Engineer: An exposed tryptophan sits on a strand in this site on Xenopus natural cytotoxicity triggering receptor 3. The target sequence is: MKWSELLLILAAVRGSLSQNIEVSQIPEVNAIEGSTANLECSYNLSNLDLPAGWYKWYRHVLQGTNIFKSDDFKDRITKESRKDFLKKRSASIQLHRVTVTDTGMYFCEVEFSGQEQIKGHGKGTFLYVTVKPPSDQLTSSGA

The starting design, an 83-residue helical minibinder, is: SLAGLSEETLEAILKILYPRGKHLVDIGAKESKIKRVFTAAYMTIAALRAKDPNSAVANKYEDMFDKLLEKWLTQPDNPNADQ

Structure prediction before any mutation:
Amino acid sequence: MKWSELLLILAAVRGSLSQNIEVSQIPEVNAIEGSTANLECSYNLSNLDLPAGWYKWYRHVLQGTNIFKSDDFKDRITKESRKDFLKKRSASIQLHRVTVTDTGMYFCEVEFSGQEQIKGHGKGTFLYVTVKPPSDQLTSSGA
Amino acid sequence: SLAGLSEETLEAILKILYPRGKHLVDIGAKESKIKRVFTAAYMTIAALRAKDPNSAVANKYEDMFDKLLEKWLTQPDNPNADQ
């Protein structure tokens, strides 16, 4: 296949319809140190199912390196499979073995690609990680 | 649209797109170039599935592109990618 034909095919994937995306996150999640925090994210597209999409999660602010690339996080994350991302409209993640330093704000960003960029983000989830209560703790004490 | 192309042509597109996508991801190329490849790839896979929901070609390339996408989305940033 010639490059000119490939370029025409790439141009043909351009959408002519305006699309909007709504991204929803749970405002707050509480977790005990050492546990798994579920950071829920769902999205809704106003129109067609689009096959070319992906998602990212950011810590602190919307602009920055997604935590999937961060050495502090990447080995502690279970991500929604791409199949479930598309069919269940879910971009949720699990953050495993949380520590108190994980406390903070997390943003979900969802993008679908075509001629026009269709991108949205949630309002953020504040993750609050606490130590176990003294009556239940086996390895640490609350201060 | 891709719906008017034969299954043979759709597979030929994927055979071109995957090595290109892999190269771009491996060298940490500009994000816009990488996104264009994934967009074309997944639209082509969807067109194959519209013709045959159980397309073996679509299954094969979806698995391949899903793995490549995961690599791209998780690999360290290339400080020279936009130079």

Analyst: All structures and outcomes here come from computation, not measurement. Each mutant is compared with the template, the best design so far.

Engineer: Would L69→Y hurt how this binder sticks to the target?

Analyst: No, it's predicted to help. On binder helix 3, leucine rests against that tryptophan, target W54. Tyrosine keeps the contact, reaches target R82 and hydrogen-bonds to the backbone of target G53, so both ring and hydroxyl appear useful. This becomes the template.

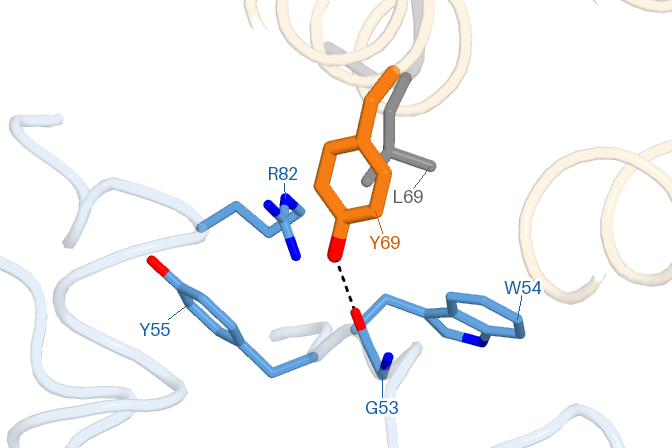
L69→Y near target G53, W54 and R82, with the old side chain gray, the new one orange and target residues blue. In every panel, a dashed line is a polar contact in that particular model; the text counts only contacts that most of the models share.

Engineer: How would binding shift with I16→M?

Analyst: It's predicted to hold about level, so the template stays. On helix 1, isoleucine nestles against target M1, W3 and L6, while methionine finds no lasting partner. The contacts don't explain why that loss is tolerated.

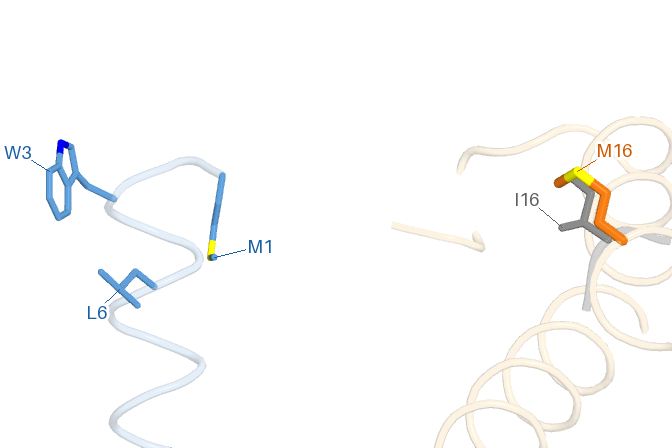
I16→M beside target M1, W3 and L6.

Engineer: If T39→D were the only difference, would binding remain the same?

Analyst: No, predicted binding falls sharply. This helix 2 threonine lies against target V13 and S113. Aspartate keeps S113 and forms a salt bridge with target R14, but loses V13. Burying a charge in partly nonpolar surroundings may cost more than the bridge repays.

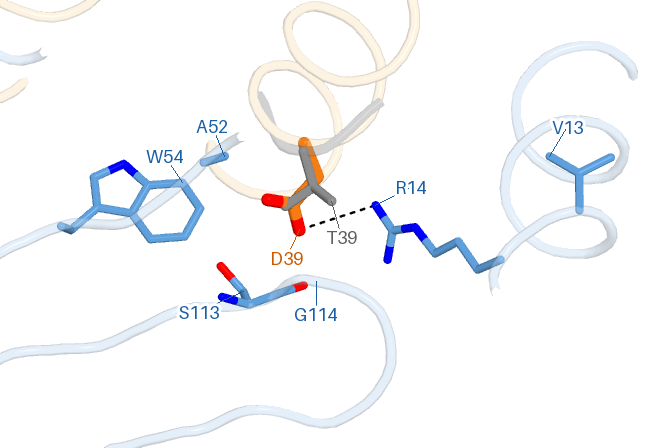
T39→D among target V13, R14 and S113.

Engineer: Would Y61→F + Y69→L hurt?

Analyst: Yes, it's predicted to. Binder position 61 has no steady target contact either way. Leucine at 69 keeps target W54 but gives up R82 and the G53 hydrogen bond. Undoing the earlier gain is the likely cause, though Y61→F isn't isolated.

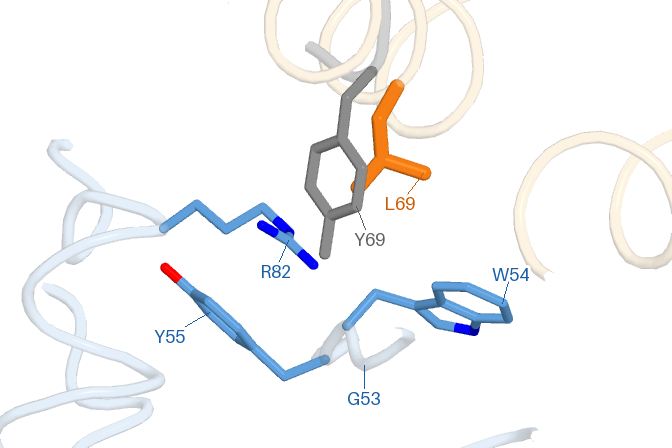
Y69→L near target G53, W54 and R82.

Engineer: What would R36→K do to binding?

Analyst: The prediction shows little change, and the template stays. The helix 2 arginine only grazes target L10, and lysine keeps the charge without a stable contact, so there seems little to lose.

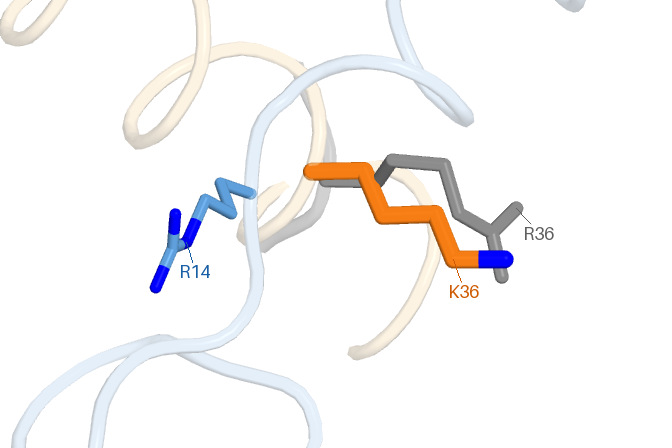
R36→K with target R14.

Engineer: With D66→Q alone, would binding hold?

Analyst: No, it's expected to drop steeply. The helix 3 aspartate forms salt bridges with target R82 and K83. Neutral glutamine can't make those, which may explain the drop, but the mutant can't be placed reliably on the target, so its contacts are unknown.

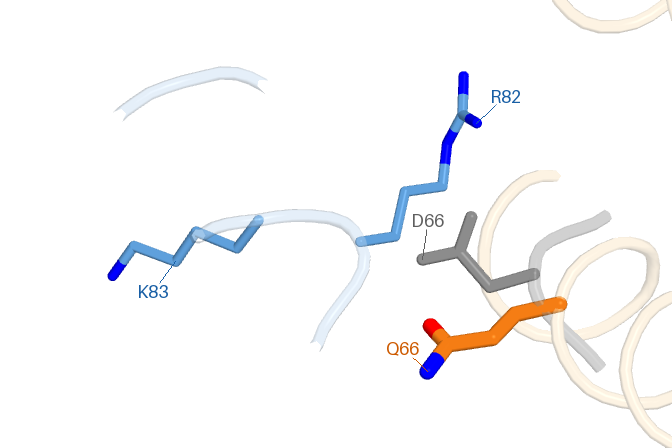
D66→Q beside target R82 and K83.

Engineer: Would F38→L loosen the binder's hold?

Analyst: No, the modelled hold improves. On helix 2, phenylalanine brushes target A52 and W54, and leucine brushes only W54. Elsewhere, binder A46 gains target P51 while binder T39 loses target V13. A smaller side chain may let the helix settle differently, though the contacts give no clear reason. The template now carries Y69 and L38.

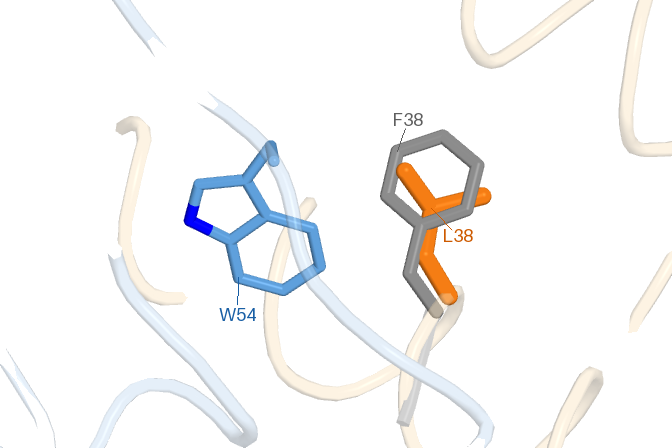
F38→L next to target W54.

Engineer: How would binding respond to I34→V?

Analyst: It's predicted to stay much the same. Neither side chain at this helix 2 position engages the target consistently, so trimming a carbon probably matters little. The template keeps isoleucine.

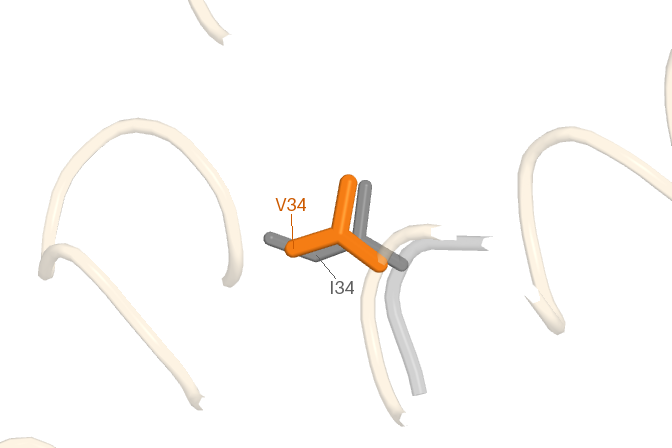
I34→V, with no target residue close enough to draw.

Engineer: Would binding be unchanged with just D82→N?

Analyst: Yes, roughly, by prediction. Binder D82 lies in a loop and, like its replacement, has no regular target partner. Its charge appears dispensable, and the mutation isn't kept.

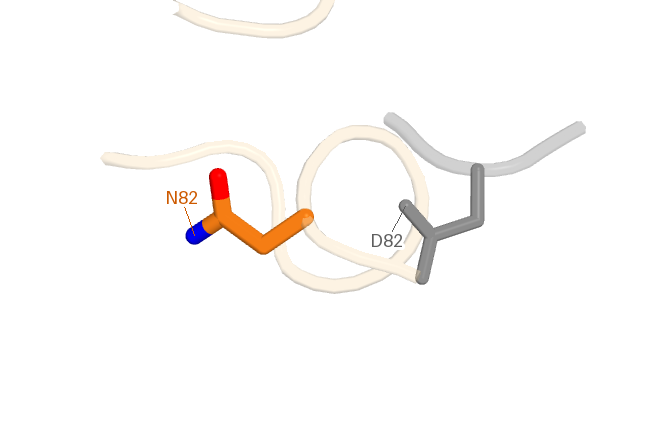
D82→N, with the old binder laid onto the new pose and no target residue near enough to draw.

Engineer: Would I16→M + K67→P hurt?

Analyst: No, the pair is predicted to help, and both join the template. Binder position 16 trades target L6 for M1, K2 and W3. Position 67 has no steady contact before or after, but its helix 3 neighbours gain some: E62 bridges to target K83, E70 hydrogen-bonds to the backbone of target R82, and L73 meets target W54. Proline may bend the helix into a closer fit. Still, it isn't tried alone, and methionine alone is neutral on an earlier template, so the credit belongs to the pair.

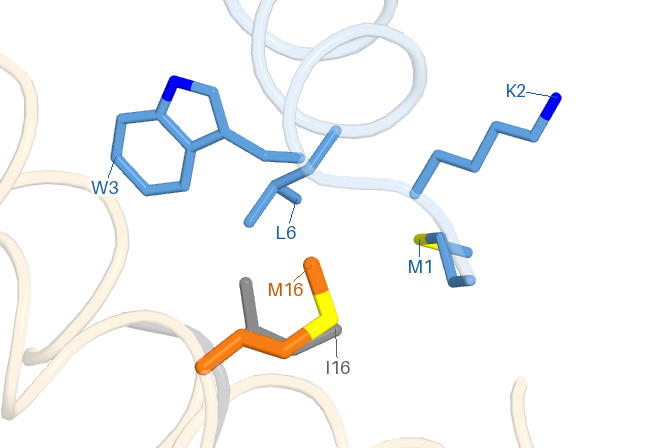
I16→M beside target M1, K2, W3 and L6.

Engineer: How would binding shift if the binder took on E62→Y?

Analyst: It's predicted to weaken greatly. Glutamate lies against target R82 and K83 and pairs with both charges, whereas tyrosine just skims R82. Binder D66 also loses its bridge to target K83, and binder Y69 its hydrogen bond. Lost charge and added bulk plausibly unsettle the whole patch.

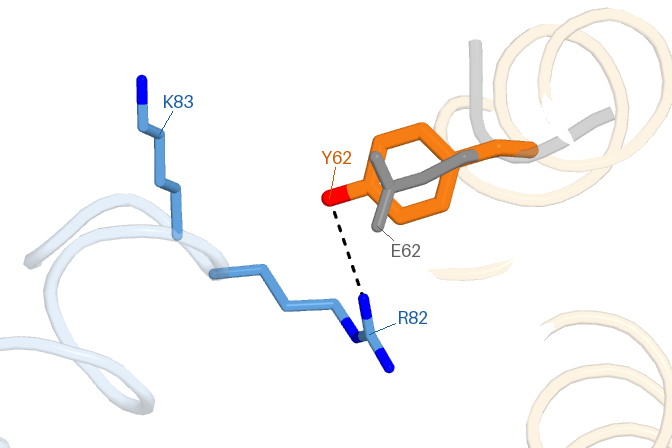
E62→Y near target R82 and K83.

Engineer: If E31→K + D66→G were the only differences, would binding stay level?

Analyst: No, computed binding is far weaker, with no trustworthy placement of the mutant. In the template, E31 on helix 2 pairs with target K56, and D66 with target R82 and K83. Lysine could repel K56, while glycine removes an acid and may loosen helix 3. Their shares can't be separated.

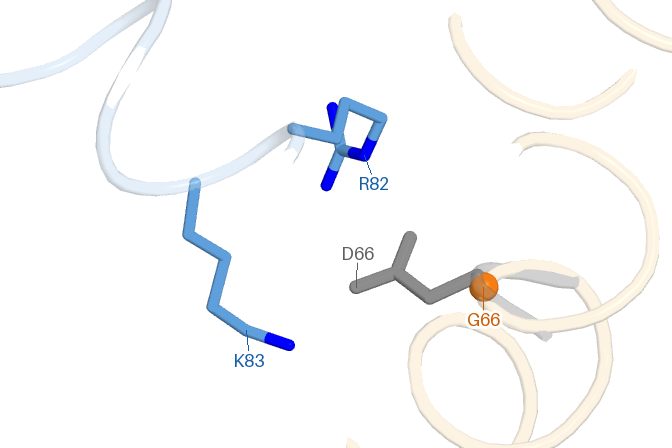
D66→G near target R82 and K83, with the mutant laid onto the template's pose.

Engineer: Would K35→L harm binding?

Analyst: Yes, the predicted harm is large. This helix 2 lysine leans on target W54 and forms a salt bridge with target E111. Leucine keeps W54 and removes a like charge near target K56, but sacrifices the bridge, which apparently matters more.

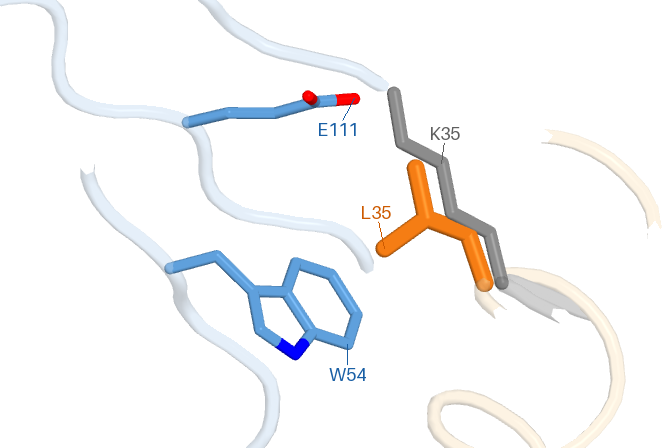
K35→L with target W54 and E111.

Engineer: Where would M16→V + Y69→L take binding?

Analyst: It's expected to weaken. Valine touches target M1 and L6 but loses K2 and W3. Leucine again keeps target W54 while losing G53 and R82. That fits the earlier preference for tyrosine, though valine's part is unresolved.

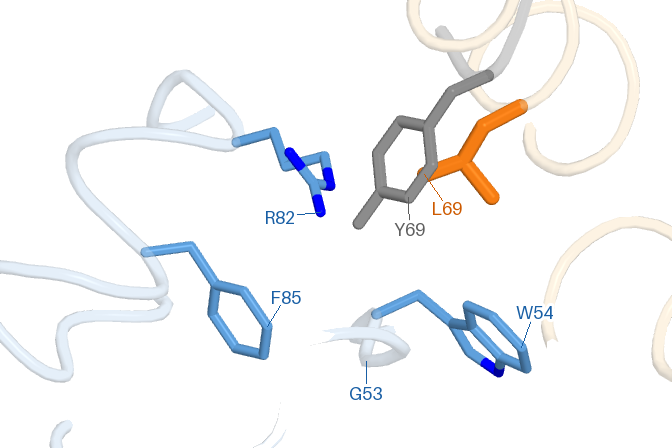
Y69→L among target G53, W54, R82 and F85.

Engineer: Would M43→N alone leave binding as it is?

Analyst: Yes, about the same in the prediction, so the template stands. The helix 2 methionine lightly touches target P51 and G114, and asparagine only P51. Some helix 1 contacts with the target's N-terminus also lapse, at no evident cost.

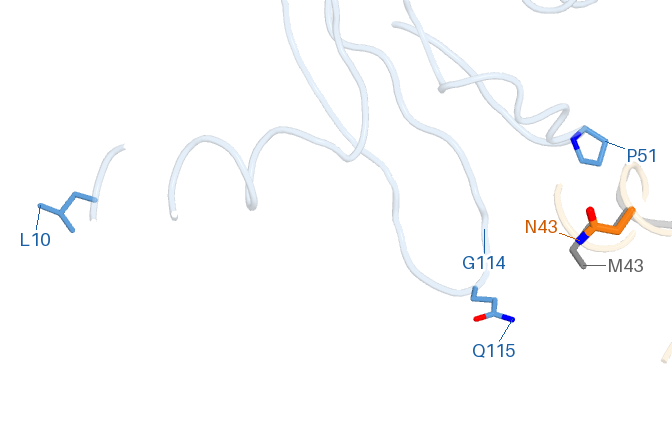
M43→N near target L10, P51 and G114.

Engineer: Would E62→Q hurt?

Analyst: Yes, it's predicted to hurt. Glutamine is about glutamate's size, but loses the bridges to target R82 and K83 and hardly reaches R82. That points to charge as the key, with bulk perhaps explaining tyrosine's larger penalty.

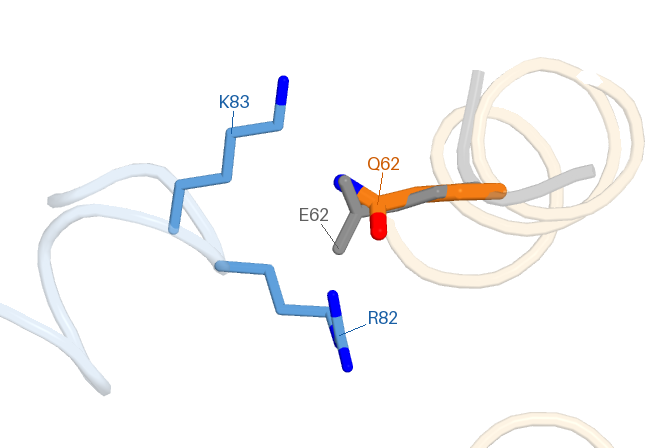
E62→Q beside target R82 and K83.

Engineer: Which design comes out best overall?

Analyst: The one carrying I16→M + F38→L + K67→P + L69→Y, predicted to bind far better than the start, with a confidently modelled interface: SLAGLSEETLEAILKMLYPRGKHLVDIGAKESKIKRVLTAAYMTIAALRAKDPNSAVANKYEDMFDPLYEKWLTQPDNPNADQ

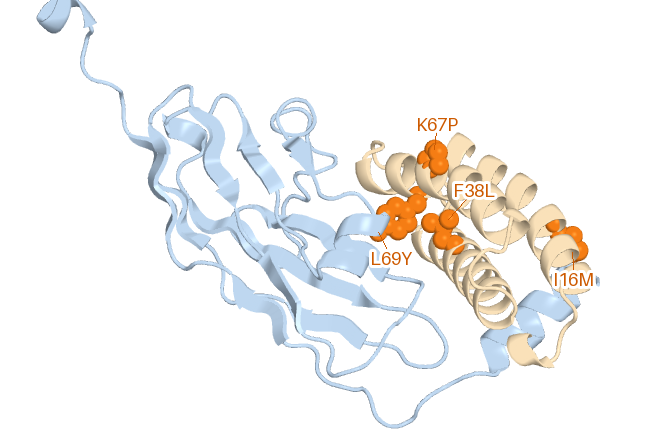
The final complex, with the target pale blue, the binder pale orange and side chains that differ from the start as orange spheres.

Engineer: What does this target want from a binder?

Analyst: The predictions favor acids at binder positions 62 and 66, facing target R82 and K83. Around target W54, they favor a tyrosine at 69 that reaches the G53 backbone, a lysine at 35 that pairs with target E111, and leucine over phenylalanine at 38. Methionine at 16 and proline at 67 are favored together. Binder E31, E70 and D77 also meet target lysines, though none is varied alone.

Binder positions 34, 36, 43 and 82 tolerate the substitutions tried. The predictions argue against neutralizing 62 or 66, putting leucine at 35 or 69, or replacing the small, neutral threonine at 39 with aspartate.